# Variants of an antibody Fv against a DRTGG domain

A glycine lay exposed on the target's first helix, a spot with no side chain in a surface otherwise lined with glutamates, asparagines and aliphatic residues. The target was a DRTGG domain-containing protein from Bacillota, and the binder was an antibody Fv. All structures and binding outcomes here were predicted by computer, and none was measured.

Target sequence: MKIEEIAGILNAEILTDFSNEDTDIVYGFASDLMSDVLAYANNESLLVTGLNNMQVIRTAEMMDMSTVLFVRGKRPGKDLLDLASENSVTVLATNYTMFKTCGLLVLNGMKGIESNE

Starting Fv: VH: EVQLLESGGGLVQPGGSLRLSCAASGFTFSIFEMSWVRQAPGKGLEWVSSIDDELGNTYYADSVKGRFTISRDNSKNTLYLQMNSLRAEDTAVYYCARQPGPIPFSEEDGEVWGQGTTVTVSS VL: QAVLTQPASLSASPGASASLTCTLRSGKRIGFHEVYWYQQKPGSPPQYLLRYQTDSYKQQGSGVPSRFSGSKDASANAGILLISGLQSEDEADYYCMINFFNIEVFGGGTKLTVL

Modelled complex:
């Protein structure tokens, strides 16, 4: 899915400038636990989270994840968005809950990351 | 069969109040976002308010903020619009609408409109 | 504030096609917004026709003929409603709408005359 499709499907606002407009985002990983993101996600994944904290952007940077989506109407403050822009992380926000957000993404072809164990 | 039936319209003086109701049937009311949309005589469509199905978040047009309150009672399958401090420019037909469901490929989950109820605000 | 602009009127012949435009103003890009279309005949409530985000994310309303379709023209920054094989009963007012971050914005409507 492209960012444009994600934004329309989720009625989401794009909160940063972005350069990955034509990139297909194939995988999603949803968690409020950044330790799980570090352990199981990959750099090709959309990070879906309700955690409104600077750690989200630092985790995305460490994982080389390009795109973060906040759920439940969580709107990050200016310092989070500035950090995201400095690290070329695209940030979106939707008012939908995490479950509805993930359901709509999967119904529209986004894939989950499967365990290698 | 999916149906929406608005009621509670009428003639009211400026500064007055009305409560609109929208009785829903033929679908699972609690899983749909709902809207009020109005149409002044000879004019186009104007969104008034919406309420979501998940957390009960409410949204209002700037023209009605602070005067109108949307609510729902899922046990009664009913949507409400409380209208206070009414003005002449609130004169319109008020439509209840069920927003499209979360499954994008189901025709059954498409948007549905009621027949409308008329509100006239006049001295 | 987002503004949707529609031509006030459009005429087309029976059997022809009509292309109704819904132009998004105020520096916003139509590609990021799902476009909704409605038909309204005199004395009747609006009827949902379809919604369109992309060719892979769209929905036809119940009972709406396949000759009604949605698209977008990125160069014009517009949503498009195409009605092919025009019939006399297609004469109506047509409205577009965008759900702009949980705020619904309607266009002014286009009166389609089928001559």

Binder residues carry H: or L: for the heavy or light chain, and target residues have no prefix. Numbering is sequential along each chain and follows no antibody scheme. Each variant was built on and compared with the reference, the best design up to that point.

## L:F32->S/L:Y57->L

In the starting Fv, L:F32 of CDR-L1 lay against E4, I14 and F18, while L:Y57 of CDR-L2 rested on I9 and N108. Swapping them for serine and leucine improved predicted binding, and this variant became the reference.

L:S32 formed a backbone hydrogen bond with E4, and L:L57 met E5 and I9. New salt bridges joined L:K28 to E13 and L:R29 to E4, and L:E34 reached G8, although H:Y59 lost its hydrogen bond to N95. A smaller residue at L:32 may have let the loop settle closer, but this pair alone could not apportion credit.

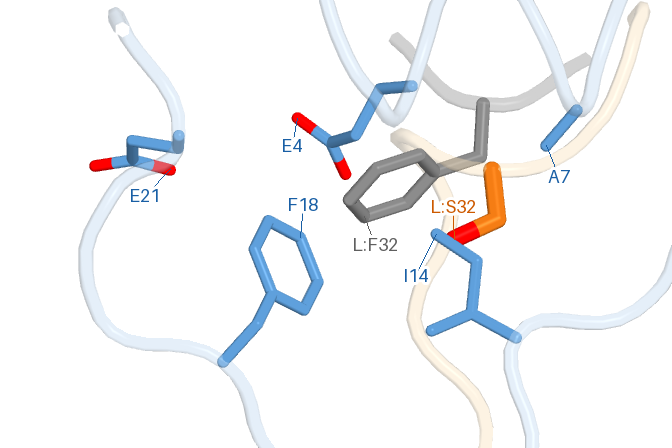
L:F32->S near E4, I14 and F18, with the old side chain gray, the new one orange and target residues blue. In every panel, a dashed line is a polar contact in that particular model; the description keeps to bonds found in a majority of the models.

## L:R29->N/L:S56->N

L:R29 in CDR-L1 formed salt bridges with E4 and E21 and touched F18, and L:S56 in CDR-L2 hydrogen-bonded to E5. With asparagine at both positions, predicted binding was reduced. The complex could not be modelled reliably. Losing a positive charge between two glutamates was a plausible cause, though the second swap may have contributed.

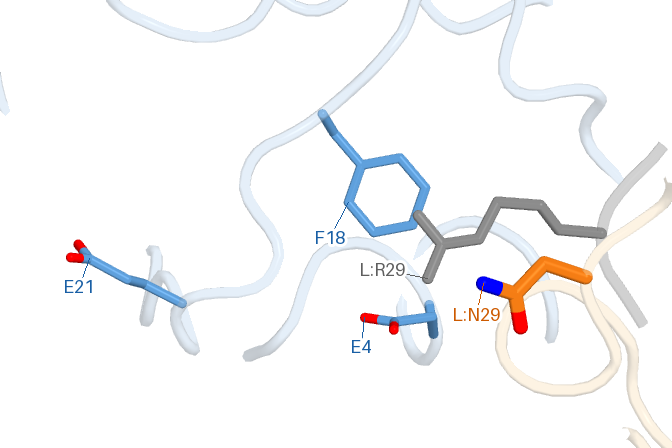
L:R29->N with target residues E4, F18 and E21.

## L:S32->G

This swap removed the side chain of L:S32, whose link to E4 was a backbone hydrogen bond. It reduced predicted binding and left no dependable structure to inspect. Glycine can make the same backbone bonds, so the cost may have come from a more flexible CDR-L1.

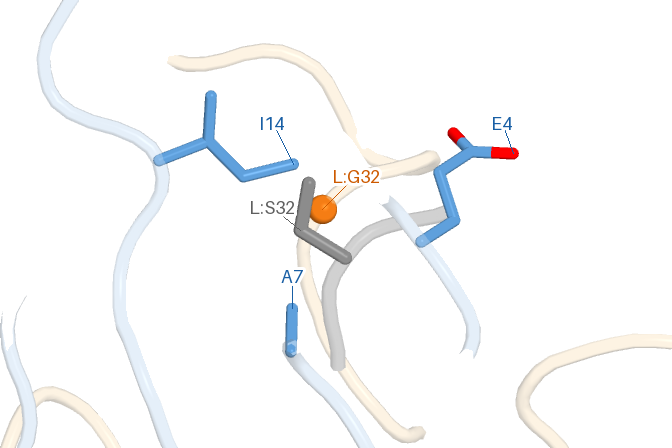
L:S32->G beside E4, A7 and I14.

## H:I103->V/L:N99->Y

H:I103 in CDR-H3 only grazed N108, whereas L:N99 in CDR-L3 sat against N11. Predicted binding fell when they became valine and tyrosine, and the Fv's placement was uncertain. An aromatic ring may have been too large for the space beside N11, but neither swap was tested alone.

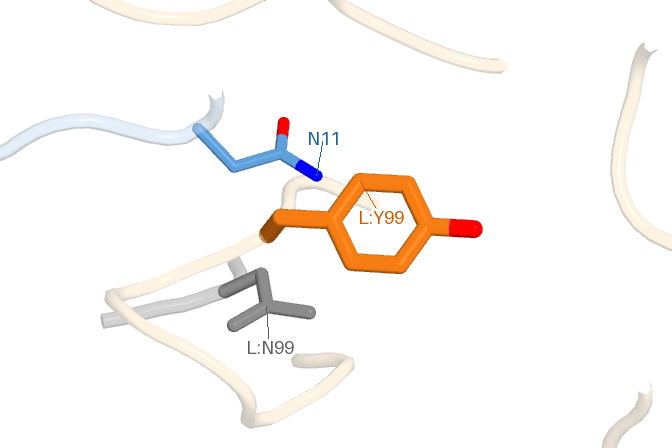
L:N99->Y next to N11.

## H:F105->W/L:E34->H

H:F105 in CDR-H3 leaned on target L107, and L:E34 in CDR-L1 covered G8. Tryptophan and histidine left predicted binding essentially unchanged, so the reference stayed. L:H34 still covered G8, while H:W105 only brushed L107. Neither larger side chain appeared to find anything new to hold.

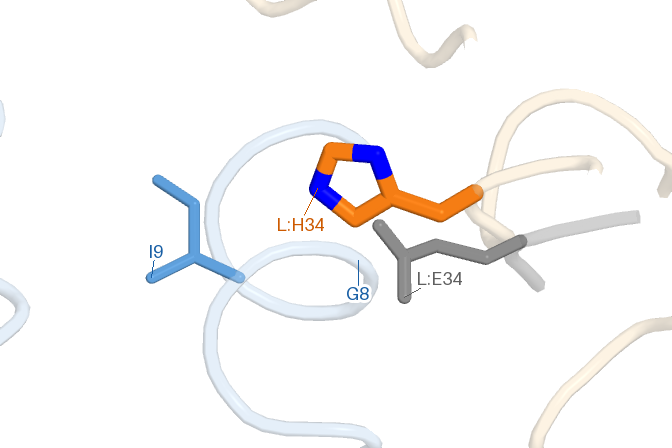
L:E34->H near G8 and I9.

## L:L57->Y

L:L57, in contact with E5 and I9, was returned to tyrosine. Predicted binding improved, making this the reference.

The ring again spanned I9 and N108, a reach that probably suited it better than leucine. Elsewhere, H:E54 gained a salt bridge to K100, H:I103 met target L107, and L:F101 made a backbone hydrogen bond with N11. The L:K28 bridge, the L:S32 backbone bond to E4 and the L:E34 packing against G8 were lost. Since only L:F32->S now separated the reference from the start, that swap was favorable in its own right.

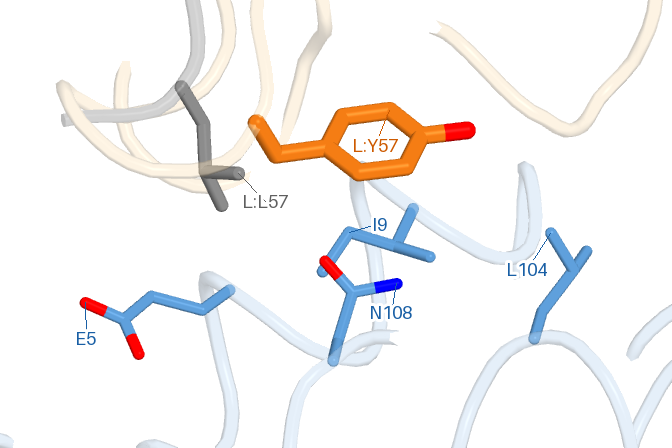
L:L57->Y among target residues E5, I9, L104 and N108.

## H:E54->F/H:I103->V

H:E54 in CDR-H2 hydrogen-bonded to T97 and paired with K100, while H:I103 touched target L107. After swaps to phenylalanine and valine, predicted binding was about the same, and neither was kept.

H:V103 still reached L107, but H:F54 found no stable partner. Also gone were the H:D53 bridge to K100, the H:L55 contact with T97 and the L:N99 hydrogen bond to N11. The contacts did not explain why these losses were tolerated.

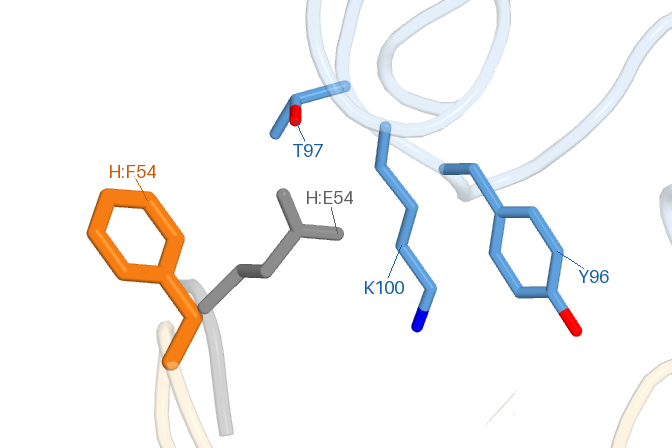
H:E54->F with Y96, T97 and K100.

## L:R29->D

L:R29, which lay along E4 and bridged both E4 and E21, was changed to aspartate. Predicted binding was sharply reduced, and no trustworthy arrangement of the complex emerged. A short acidic side chain probably replaced attraction to the glutamates with repulsion, consistent with the milder loss in the variant carrying neutral asparagine.

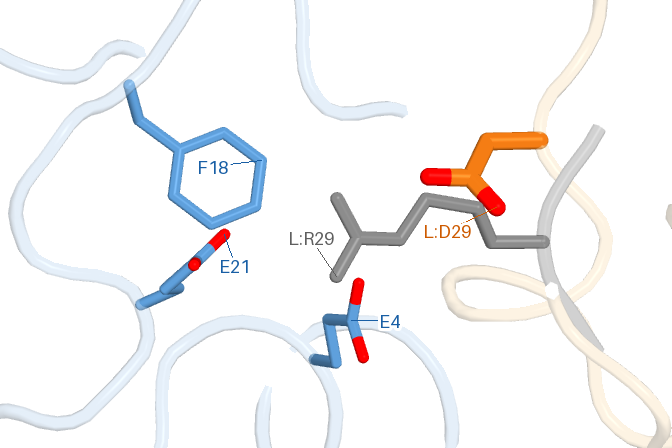
L:R29->D beside E4, F18 and E21.

## H:E54->R

Arginine replaced H:E54, the partner of T97 and K100. The result was reduced predicted binding. H:R54 merely skimmed N95, and the same H:D53, H:L55 and L:N99 interactions disappeared as with phenylalanine. Because that earlier variant had held level, the added penalty may have come from placing a positive charge near K100.

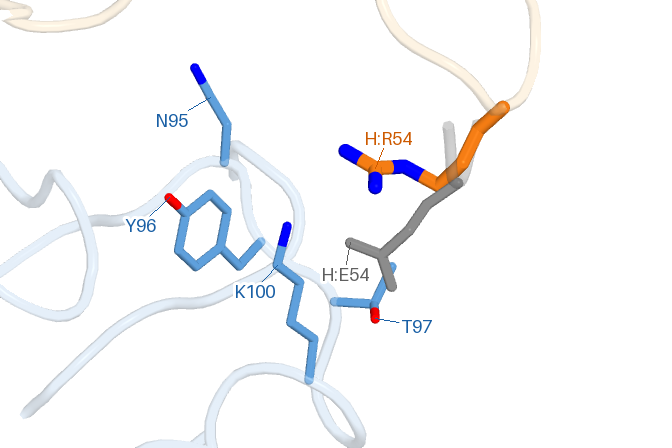
H:E54->R near N95, Y96, T97 and K100.

## L:F100->Q

L:F100 in CDR-L3 made only glancing contact with N11. Glutamine in its place improved predicted binding and was carried forward.

L:Q100 had no persistent target contact itself. However, L:F101 now reached A93 and T94, and H:Y59 rested on N95, while the H:E54 salt bridge and the hydrogen bonds from L:N99 and L:F101 to N11 were lost. The benefit seemed indirect: removing a little-used ring may have let CDR-L3 fit better against the target's strand.

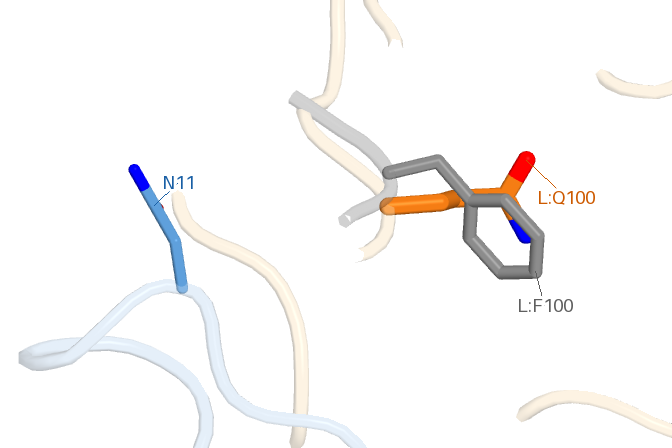
L:F100->Q beside N11.

## L:F101->M

Neighboring L:F101 lay across A93, T94 and N95, with a backbone hydrogen bond to N95. Methionine made no appreciable difference to predicted binding, and the reference was retained.

L:M101 kept A93, T94 and the N95 bond, extended to A12 and E13, and paired its backbone with that of N11. L:Q100 also met E13, but L:N102 lost its packing against N95. The wider reach may have been offset by that loss or by methionine's flexibility.

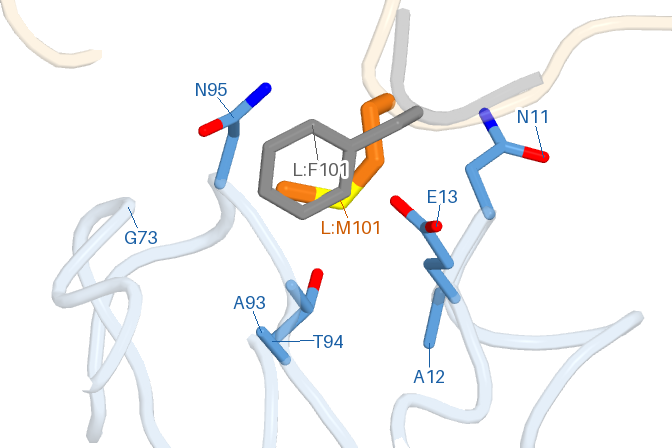
L:F101->M with N11, A12, E13, A93, T94 and N95.

## L:S32->A/L:E34->Q/L:F101->M

In the reference, L:S32 hydrogen-bonded to E4 and shared a main-chain hydrogen bond with G8. L:E34 scarcely reached G8, and L:F101 covered A93 through N95. Together, the three swaps greatly improved predicted binding, and all entered the reference.

L:A32 nestled against E4 and kept the G8 bond, while L:Q34 lay on G8 and hydrogen-bonded to its backbone. L:M101 touched E13, A93, T94 and N95, with backbone bonds to N11 and N95. The H:E54 bridge to K100 returned, L:Q100 met E13, and L:N102 no longer packed against N95.

Unlike a charged glutamate, glutamine can donate a hydrogen bond to an exposed carbonyl, which plausibly suited G8. Methionine alone had been neutral, so the gain probably required one or both CDR-L1 swaps, perhaps acting together with it.

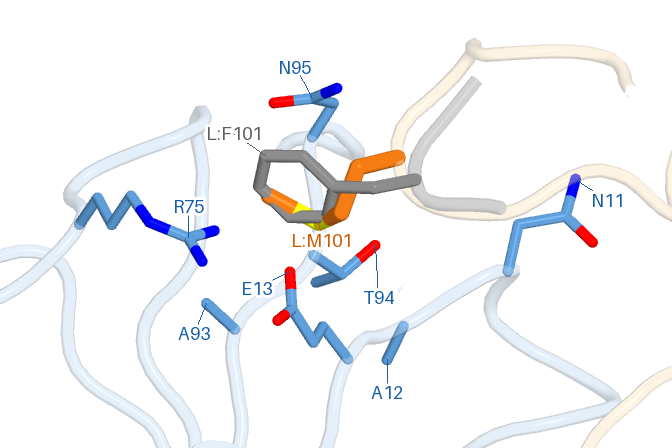
L:F101->M among N11, E13, R75, A93, T94 and N95.

## L:G31->Y/L:Q53->T

L:G31 in CDR-L1 lightly touched E4 and E5, and L:Q53 in CDR-L2 lay over G8. Introducing tyrosine and threonine reduced predicted binding.

L:Y31 only grazed E4, and L:T53 contacted E5 instead of G8. L:Q34 also lost its packing against G8, and L:R29 its bridge to E21. Uncovering the glycine and disturbing CDR-L1 were likely costs, though they could not be assigned to either swap.

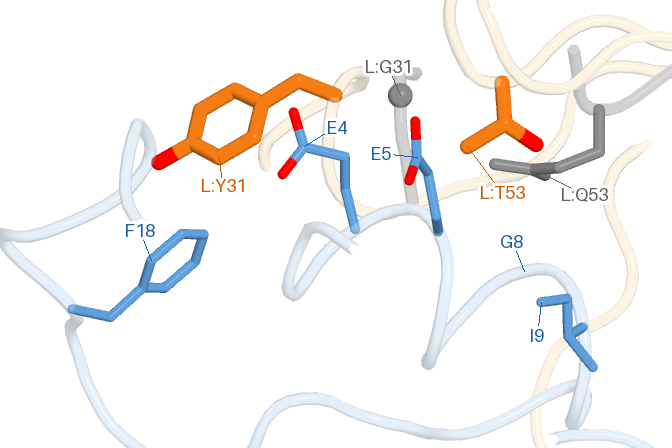
L:Q53->T and L:G31->Y near E4, E5, G8, I9 and F18.

## H:E54->W

H:E54 now hydrogen-bonded to both the backbone and side chain of T97 and bridged K100. Predicted binding was reduced with tryptophan there. The indole rested on T97 without those polar bonds, and H:L55 lost its T97 contact. Packing apparently did not compensate in this reference, although the earlier phenylalanine variant suggested that glutamate was not always essential.

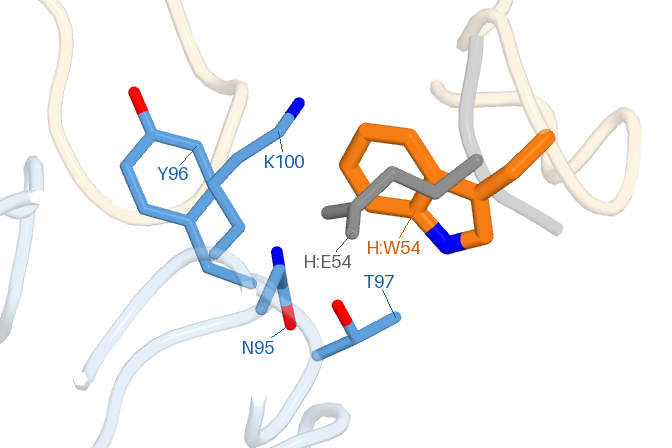
H:E54->W with N95, Y96, T97 and K100.

## H:Y59->N/L:A32->N/L:M101->N

Asparagine replaced H:Y59 of CDR-H2, which touched N95; L:A32, which held E4 and G8; and L:M101, which linked N11 and E13 with A93 through N95. A large reduction in predicted binding followed.

H:N59 had no lasting contact, L:N32 shifted to I14, and L:N101 only brushed E13 and R75. Packing was also lost between L:R29 and E4, L:Q34 and G8, and L:N99 and N11, though L:Q53 gained a bond to the E4 backbone. The short polar amides probably fitted these surfaces poorly, but their separate effects remained unknown.

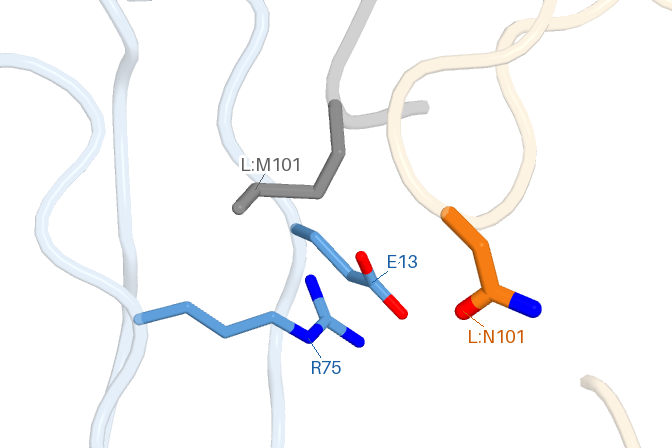
L:M101->N near E13 and R75, with the old binder overlaid on the new pose.

## L:A32->R

L:A32, tucked against E4 and bonded to the G8 backbone, was swapped for arginine. This reduced predicted binding. L:R32 touched E4 and I14 and formed a salt bridge with E21, but the G8 bond vanished, as did the packing of L:R29 against E4. As with the original phenylalanine, bulk seemed to prevent a close backbone approach.

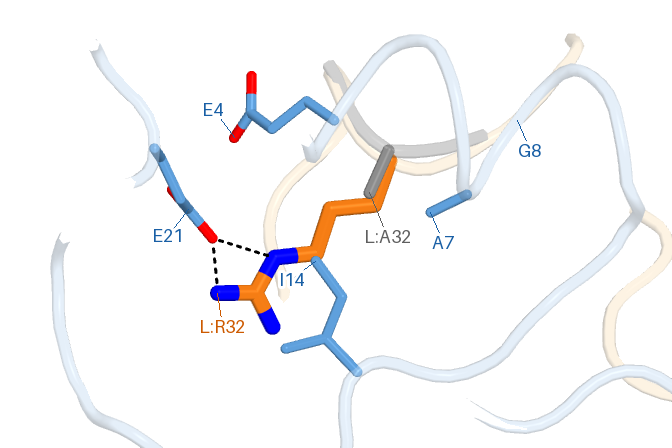
L:A32->R among E4, A7, G8, I14 and E21.

## L:H33->L

L:H33 in CDR-L1 had only marginal contact with G8. With leucine, predicted binding stayed roughly level, and the swap was not adopted. L:L33 remained just as peripheral, which may explain the tolerance. New links from L:K28 to E13, L:Q53 to the E4 backbone and L:Q100 to the A12 backbone brought no evident benefit.

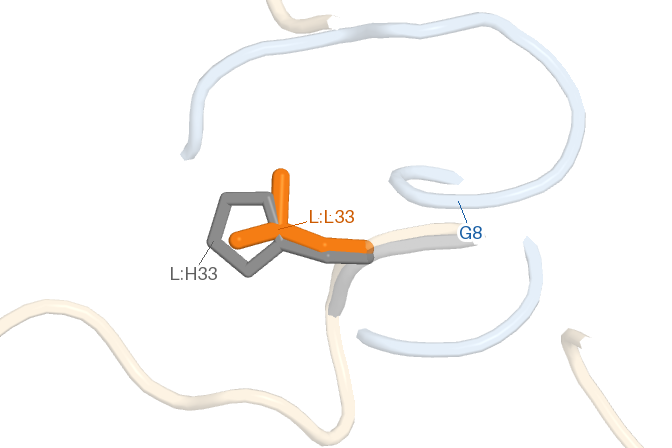
L:H33->L beside G8.

## The resulting design and what the predictions favored

The best design overall came from L:S32->A/L:E34->Q/L:F101->M. It differed from the start by L:F32->A/L:E34->Q/L:F100->Q/L:F101->M, with greatly improved predicted binding and a confidently modelled interface.

Final Fv: VH: EVQLLESGGGLVQPGGSLRLSCAASGFTFSIFEMSWVRQAPGKGLEWVSSIDDELGNTYYADSVKGRFTISRDNSKNTLYLQMNSLRAEDTAVYYCARQPGPIPFSEEDGEVWGQGTTVTVSS VL: QAVLTQPASLSASPGASASLTCTLRSGKRIGAHQVYWYQQKPGSPPQYLLRYQTDSYKQQGSGVPSRFSGSKDASANAGILLISGLQSEDEADYYCMINQMNIEVFGGGTKLTVL

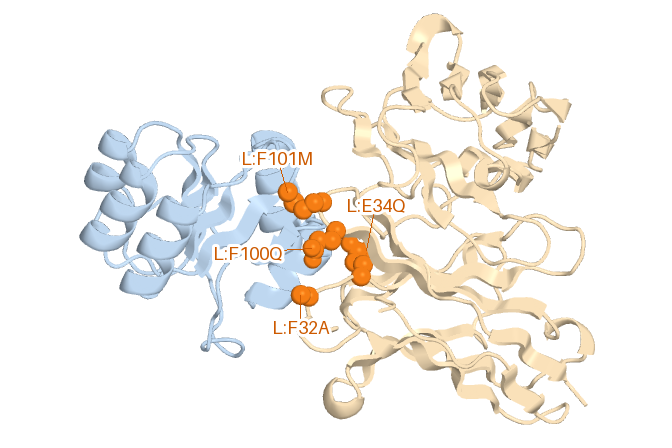
The whole final complex, with the target pale blue, the binder pale orange and side chains that differ from the start as orange spheres.

The predictions favored a light chain fitted closely around the target's first helix. That meant arginine at L:29 between E4 and E21, alanine or serine at L:32 to approach the G8 backbone, and tyrosine at L:57 across I9 and N108. Glutamines at L:34 and L:53 covered G8 in the best design, though neither was tested in isolation.

In CDR-L3, glutamine was preferred to phenylalanine at L:100, and either methionine or phenylalanine at L:101 supplied a sizeable hydrophobic side chain over A93 through N95. On the heavy chain, acidic H:D53 and H:E54 complemented K100, with H:E54 also bonding to T97, while H:P102 and H:I103 covered target L104 and L107.

The predictions disfavored an acid at L:29, glycine or bulky residues at L:32, and arginine or tryptophan at H:54. Less certainly, because the swaps came in combination, they also argued against tyrosine at L:99 and asparagine at L:101.